Biochemist: Which surface of this Bacteroidota nucleotidyltransferase domain-containing protein does the antibody Fv cover?

The target is MKETDLDAIAVVLKDETAVRQALIFGSRAKGNYRPGSDVDIVLKGENITSQITAHISFLLNDEGLLPYKFDVLNYYTIDNKDLIDHINRVGKIIYSV

The starting design is VH: EVQLQQSGAELVRAGSSVKMSCKASGYDFTLYNINWVKQRPGQGLEWIGYILPYNGDAKYNEKFKGKTTLTVDKSSSTAYMQLRSLTSEDSAVYFCARAGENTGMNAFQYWGQGTTLTVSS VL: DIQMTQTTSSLSASLGDRVTISCRASQDIEGYLNWYQQKPDGTVKLLIYYADDLASGVPSRFSGSGSGTDYSLTISNLEQEDIATYFCQQNGYSTLTFGGGTKLEIK

Computed backbone of the complex, before any changes:
């Protein structure tokens, strides 16, 4: 993912002050994303609500500024322990306040 | 700047327990796991586990379950490790460690100075 | 658990040399391999993460390479401050594991 893509993501995340950190994970955490690729992003912070994740998802996916499809997750509501372990193992921090 | 300041050296008798600390500063304590690593003299490094300070959830290397309890105090930004039923095998330096901002969650950019534990018979 | 093997436990080299330290995983770890430096005073520093990414503040004479089960740390233009023990560590599986270490001395 290009540095300009990360800057654009950071601008979106700053709209939600509850979001203090965001990570990408999976096989795409190191590589360059291509247009149309899914991007798995997980949010950390304080009081991350479903309204917050929906708002960020809308801004990232529906504003057309970035050529990716974003899957936006709240870290603290993930029930799947294997997914949490995966995120903790391989997640790359792309935004931090 | 990010710092992890560990408690001082411990000399304890076999069969007892010890609790050591790792005080974090310079960042939001709730956002990063605190990992613990054991190093015996002449041995490699062993990962003990981590704790997520946000909710106190801990994950342990199976080898250290039953030996180790990880806890946090969010108000003081301090992580704790308790070792029970101490034997000479527990004599080691114990480190706390945290991921870097760009390294992924389990590559450790920041390390405490280590706490030396000596278990006497 | 994934066993990490550093077959060379001790290595001597001259200032200015190029040194390669090897690390082998018992299973494919998909590049989830990190390198640490531990100085004689016991302080630990991350050098390389995800096989070949240089950690912040680490001189460019350090580099990582490898894939699958076989990984290497290379130190070019060896300097006195590089006297240390070097550990690999995998983070491709739930239980994190370290290699046994390679102690580097300057002769």
């Amino acid at each position: 993912m290009k540095e300009t893509d990360l800057d654009a993501i950071a601008v979106v995340l700053k709209d939600e002050t509850a979001v203090r950190q965001a990570l990408i994970f999976g096989s795409r955490a190191k590589g360059n994303y291509r247009p149309g690729s899914d991007v798995d992003i997980v949010l950390k912070g304080e009081n991350i609500t479903s309204q917050i994740t929906a708002h960020i998802s809308f801004l990232l996916n529906d504003e057309g500024l970035l050529p990716y499809k974003f899957d936006v997750l709240n870290y603290y509501t993930i029930d799947n322990k294997d997914l949490i372990d995966h995120i903790n193992r391989v997640g790359k921090i792309i935004y931090s306040v | 700047e990010v710092q992890l300041q560990q408690s001082g050296a411990e000399l304890v008798r076999a069969g007892s327990s010890v609790k050591m600390s790792c005080k974090a500063s310079g960042y939001d304590f709730t956002l990063y796991n605190i990992n613990w690593v054991k190093q015996r003299p002449g041995q490699g490094l062993e990962w003990i586990g981590y704790i997520l300070p946000y909710n106190g959830d801990a994950k342990y290397n199976e080898k250290f379950k039953g030996k180790t309890t990880l806890t946090v105090d969010k108000s003081s930004s301090t992580a704790y490790m308790q070792l029970r039923s101490l034997t000479s095998e527990d004599s080691a330096v114990y480190f706390c460690a945290r991921a870097g901002e760009n390294t992924g969650m389990n590559a450790f950019q920041y390390w405490g100075q280590g706490t030396t534990l000596t278990v006497s018979s | 658990d994934i066993q990490m093997t550093q077959t060379t436990s001790s290595l001597s080299a001259s200032l200015g040399d190029r040194v390669t330290i090897s690390c082998r995983a018992s299973q494919d770890i998909e590049g989830y391999l990190n390198w640490y430096q531990q100085k004689p005073d016991g302080t630990v520093k991350l050098l390389i993460y995800y096989a070949d990414d240089l950690a912040s503040g680490v001189p460019s004479r350090f580099s990582g390479s490898g894939s699958g089960t076989d990984y290497s740390l290379t130190i070019s233009n060896l300097e006195q401050e590089d006297i240390a023990t070097y550990f690999c560590q995998q983070n491709g599986y739930s239980t994190l594991t370290f290699g046994g270490g390679t102690k580097l001395e300057i002769k």

Structural biologist: Numbering each chain sequentially, it covers a helix around D85 to V90, strand residues including R20, Q21, L23, K44 and I93, and a loop carrying Y75 and Y76. All structures and outcomes here are computed, with no experimental confirmation.

Biochemist: Is binding preserved in the heavy Y54→F variant?

Structural biologist: No, it's predicted to fall. Heavy Y54 rests against target Y76. Phenylalanine keeps the ring, so the hydroxyl may matter, but the variant can't be placed confidently.

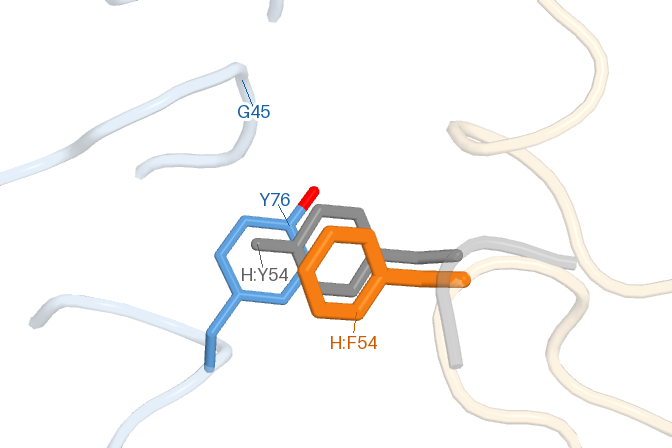
Heavy Y54→F near target G45 and Y76, with the old side chain gray, the new orange and target residues blue. Dashes in these pictures mark polar contacts in a single prediction; the text goes by what most predictions agree on, which may be fewer bonds.

Biochemist: Should I expect heavy L31→F to change binding?

Structural biologist: Yes, the prediction is far worse. Heavy L31 nestles against target R20, Q21 and K44, its backbone hydrogen-bonding to K44. A ring may be too bulky, though its placement is uncertain.

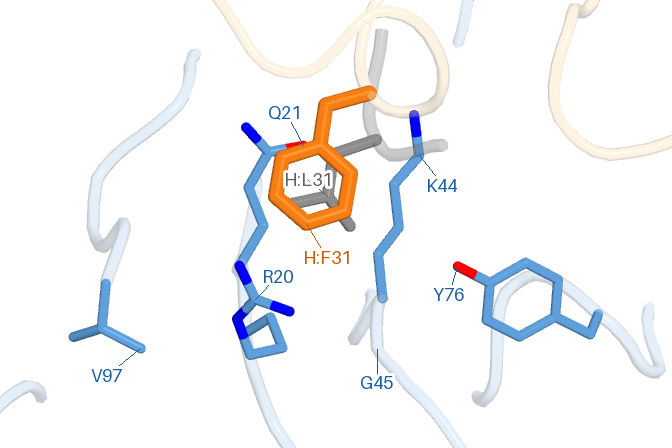
Heavy L31→F near target R20, Q21 and K44.

Biochemist: Does heavy M105→H improve on the running best?

Structural biologist: No, predicted binding declines sharply. In CDR-H3, M105 lies against target L23 and N88 and bonds backbone to backbone with G91. No reliable pose emerges, but a rigid, polar ring plausibly fits worse than flexible methionine.

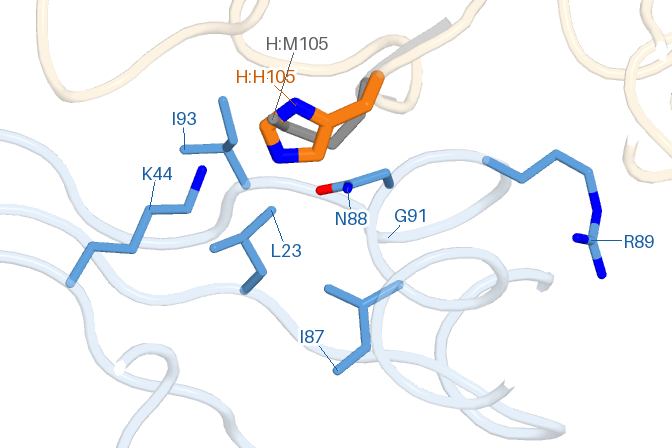
Heavy M105→H near target L23, N88 and G91.

Biochemist: Is the heavy P53→T variant a better binder?

Structural biologist: Yes, it's predicted to be, and becomes the running best. Neither residue steadily touches the target, so removing proline may let CDR-H2 resettle. Heavy N33 replaces heavy Y50 in hydrogen-bonding to target N88, and heavy Y54 replaces heavy L52 against target Y75.

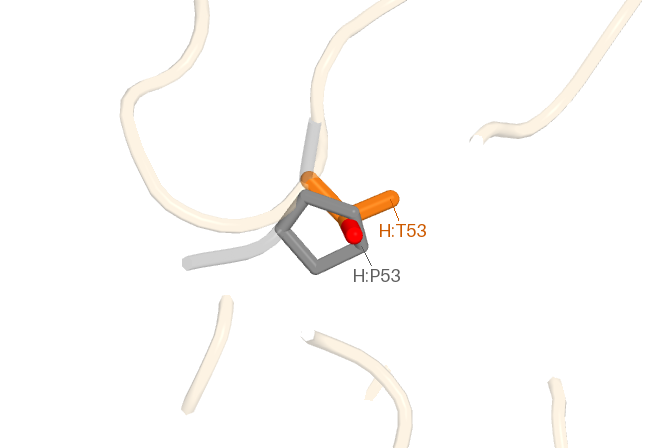
Heavy P53→T, with no target residue close enough to draw.

Biochemist: Does heavy D28→G push affinity up or down?

Structural biologist: Down, by prediction. Glycine gives up the salt bridge to target R20, probably the main cost, and heavy M105 also loses its hold on target G91.

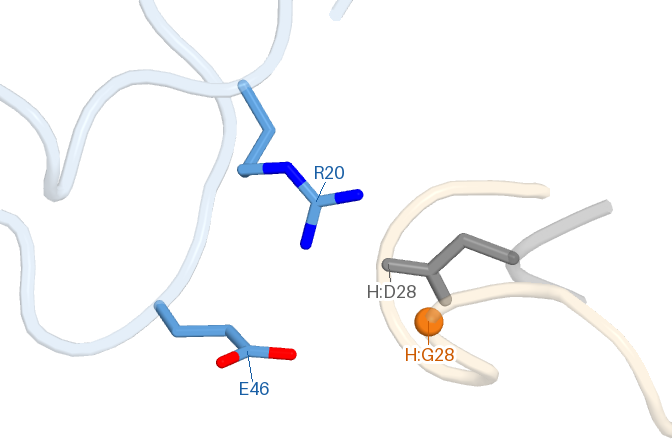
Heavy D28→G near target R20 and E46.

Biochemist: Does light N91→G bind more or less avidly?

Structural biologist: About equally, as modelled, so the running best stays. The CDR-L3 asparagine hydrogen-bonds to the backbone of target R89, which glycine only grazes. The binder shifts, and new contacts, including light Y32 against R89, may offset the losses.

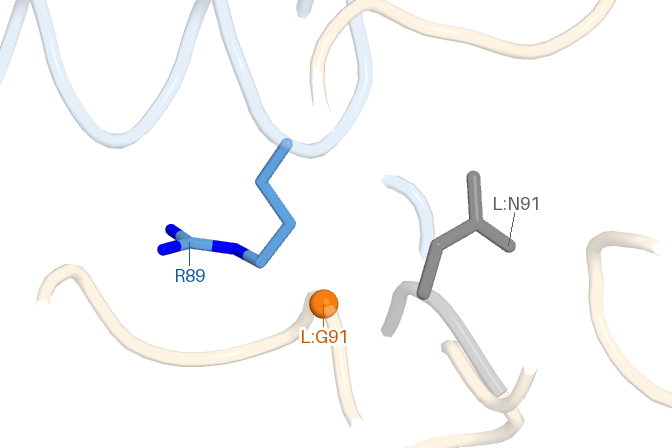
Light N91→G near target R89.

Biochemist: Is binding preserved with light N91→S?

Structural biologist: Preserved and greatly improved in the prediction, making this the running best. Serine also just brushes target R89, but heavy Y50 regains its bond to target N88 and heavy L52 meets target I84. Heavy M105 and N106 lose contacts with G91 and R89, respectively, so the gain isn't fully explained.

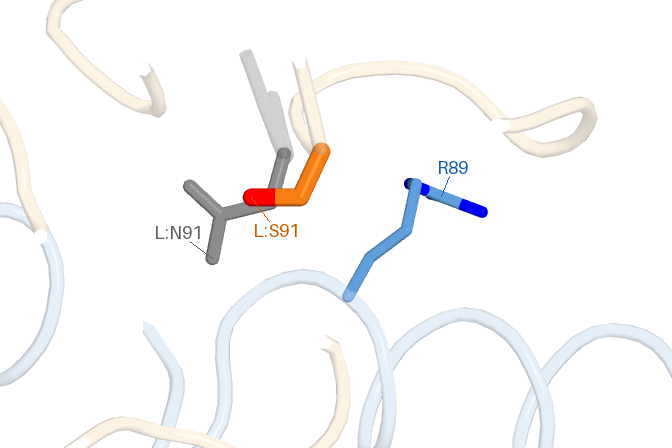
Light N91→S near target R89.

Biochemist: Should heavy M105→Q leave binding intact?

Structural biologist: No, I'd expect a change for the worse. Glutamine still reaches target L23 and N88 but loses methionine's contact with I93, suggesting that this patch prefers a nonpolar side chain.

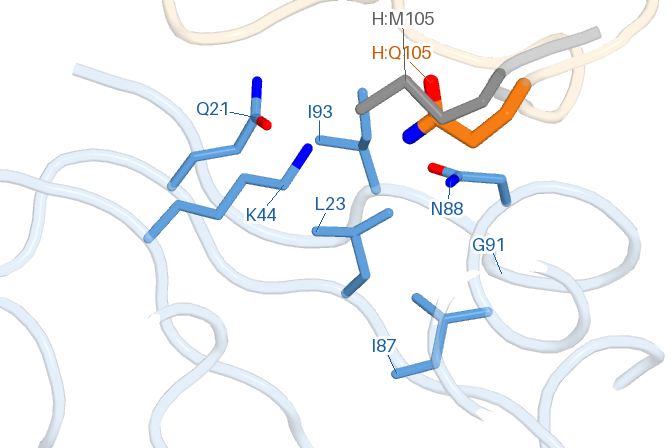
Heavy M105→Q near target L23, N88 and I93.

Biochemist: Does light S91→D improve binding?

Structural biologist: No, computed binding drops steeply. Like serine, aspartate scarcely touches target R89, forming no salt bridge, and heavy Y50 loses its bond to target N88. An unpaired charge may be costly here.

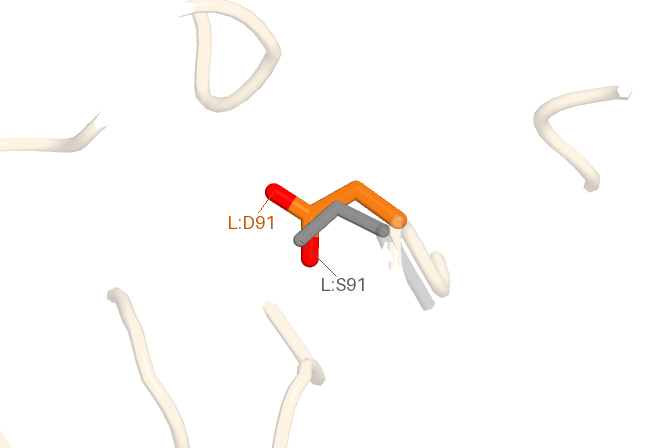
Light S91→D, with no target residue close enough to draw.

Biochemist: Does heavy M105→E beat the running best?

Structural biologist: No, it's predicted to be poorer. Glutamate gains a salt bridge to target K44 and a backbone bond to N88, but abandons L23 and I93. Heavy N33 and Y50 also lose their bonds to N88. The new charge pair apparently can't compensate.

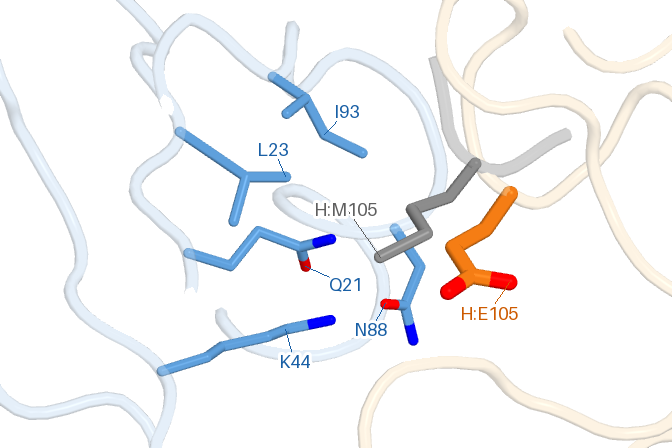
Heavy M105→E near target L23, K44, N88 and I93.

Biochemist: Which way does heavy Y54→V move affinity?

Structural biologist: Far down, in the prediction. Tyrosine spans target Y75 and Y76, while the shorter valine reaches only Y76. Heavy L52 fills in against Y75, but heavy Y50 loses a hydrogen bond to target D85. Since phenylalanine also falls short, both ring and hydroxyl seem useful.

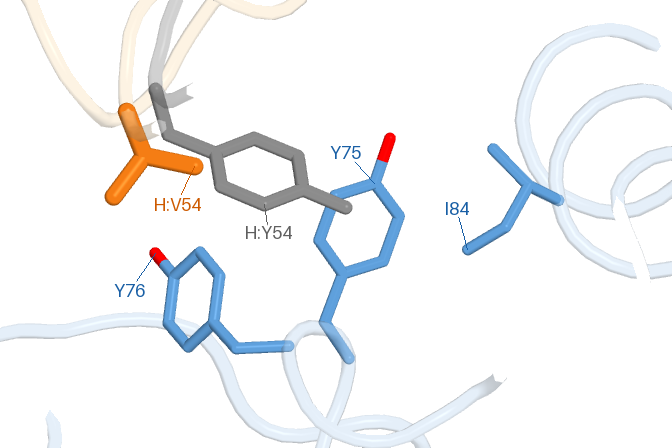
Heavy Y54→V near target Y75, Y76 and I84.

Biochemist: Is heavy Y32→Q more or less avid?

Structural biologist: Much less, as computed. This tyrosine hydrogen-bonds to target Q21 and leans on I93. Glutamine can make hydrogen bonds but lacks the broad ring, a tentative explanation since the variant has no dependable pose.

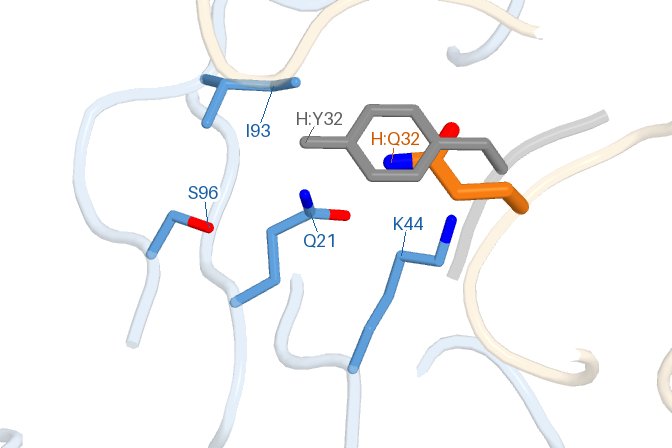
Heavy Y32→Q near target Q21 and I93.

Biochemist: Is binding preserved with heavy L31→W?

Structural biologist: No, it's predicted to be greatly reduced. Leucine fits against target Q21 and K44. Tryptophan, like phenylalanine, leaves the pose uncertain, consistent with too little room for an aromatic ring.

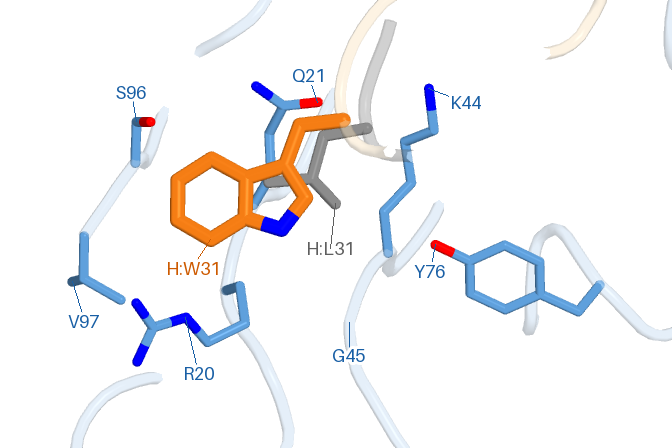
Heavy L31→W near target Q21 and K44.

Biochemist: Should I expect heavy N33→T to change binding?

Structural biologist: Yes, for the worse, by prediction. Asparagine hydrogen-bonds to target N88, which the shorter threonine hardly reaches. A new bond from the light G92 backbone to target R89 seems insufficient repayment.

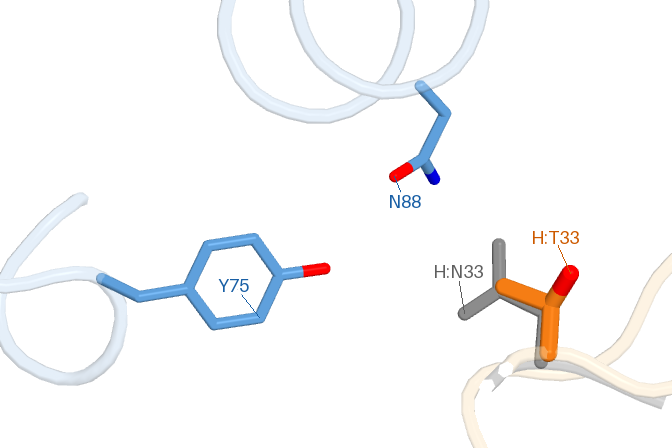
Heavy N33→T near target Y75 and N88.

Biochemist: Does heavy N106→D improve on the running best?

Structural biologist: No, modelled binding declines. Asparagine only skims target N88 and R89. Aspartate settles against R89 with a backbone-to-backbone bond, and heavy M105 regains target G91. But no salt bridge forms, and the bonds from heavy Y50 to N88 and light S94 to D85 disappear, perhaps outweighing those gains.

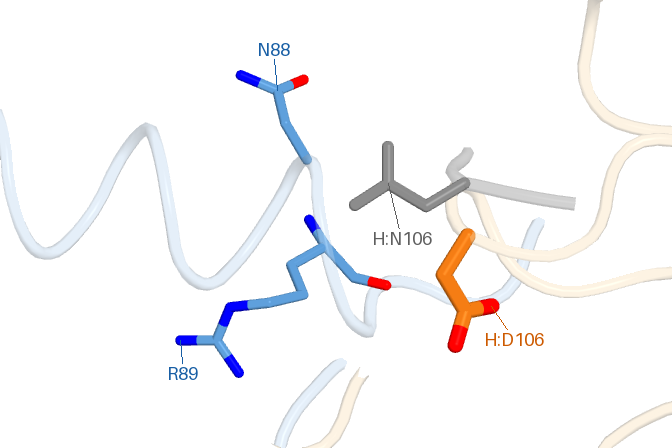
Heavy N106→D near target N88 and R89.

Biochemist: Is light E30→D a better binder?

Structural biologist: No, they're predicted to be on par, so glutamate stays. The shorter aspartate loses the salt bridge to target K30, which apparently contributes little.

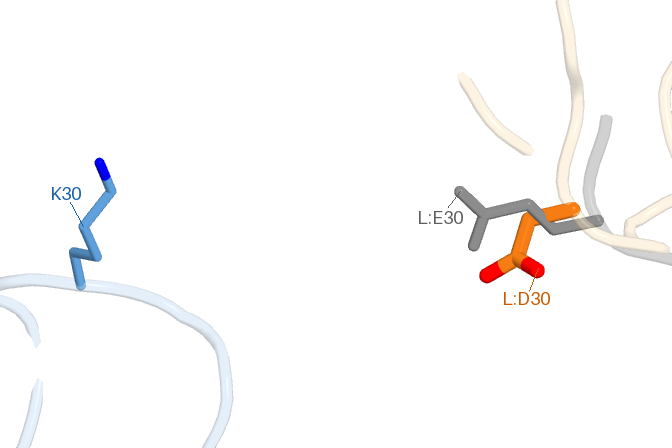
Light E30→D near target K30.

Biochemist: Does heavy N106→G push affinity up or down?

Structural biologist: Up, in the prediction, and it's carried forward. Glycine bonds backbone to backbone with target R89, heavy M105 does so with G91, and heavy Y50 lies against N88, though heavy L52 and light S94 release I84 and D85. Aspartate makes the same backbone bonds yet fares worse, so glycine's advantage may be a close approach without bulk or charge.

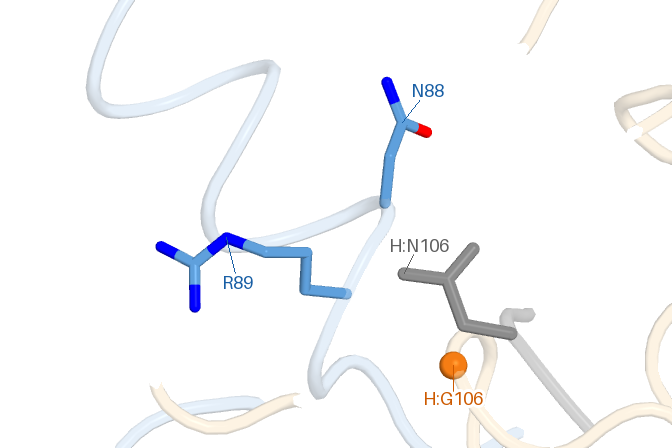
Heavy N106→G near target N88 and R89.

Biochemist: Which design is best overall?

Structural biologist: The one combining heavy P53→T + light N91→S + heavy N106→G. It's predicted to bind far better than the start, with a confidently modelled interface.

Its sequence is VH: EVQLQQSGAELVRAGSSVKMSCKASGYDFTLYNINWVKQRPGQGLEWIGYILTYNGDAKYNEKFKGKTTLTVDKSSSTAYMQLRSLTSEDSAVYFCARAGENTGMGAFQYWGQGTTLTVSS VL: DIQMTQTTSSLSASLGDRVTISCRASQDIEGYLNWYQQKPDGTVKLLIYYADDLASGVPSRFSGSGSGTDYSLTISNLEQEDIATYFCQQSGYSTLTFGGGTKLEIK

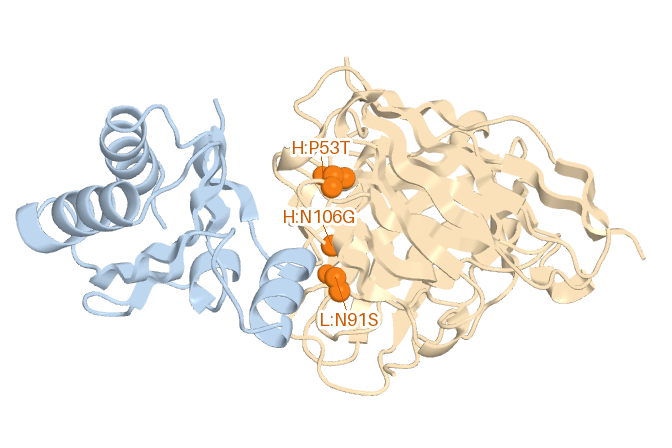
The final complex, with the target pale blue, the binder pale orange and the substituted side chains as orange spheres.

Biochemist: So what does this target want from a binder?

Structural biologist: Along its strands, the predictions favor an acid at heavy 28 for R20, leucine at heavy 31 beside Q21 and K44, tyrosine at heavy 32 for Q21 and I93, and flexible, nonpolar methionine at heavy 105 over L23 and I93. Target Y75 and Y76 suit tyrosine at heavy 54, with threonine preferred to proline next door. At the helix, they favor asparagine at heavy 33 for N88, plus glycine at heavy 106 and serine at light 91, both bonding to R89 through their backbones in the final model.

They disfavor aromatic bulk at heavy 31, polar replacements at heavy 105, and aspartate at light 91 or heavy 106, even with a target arginine nearby.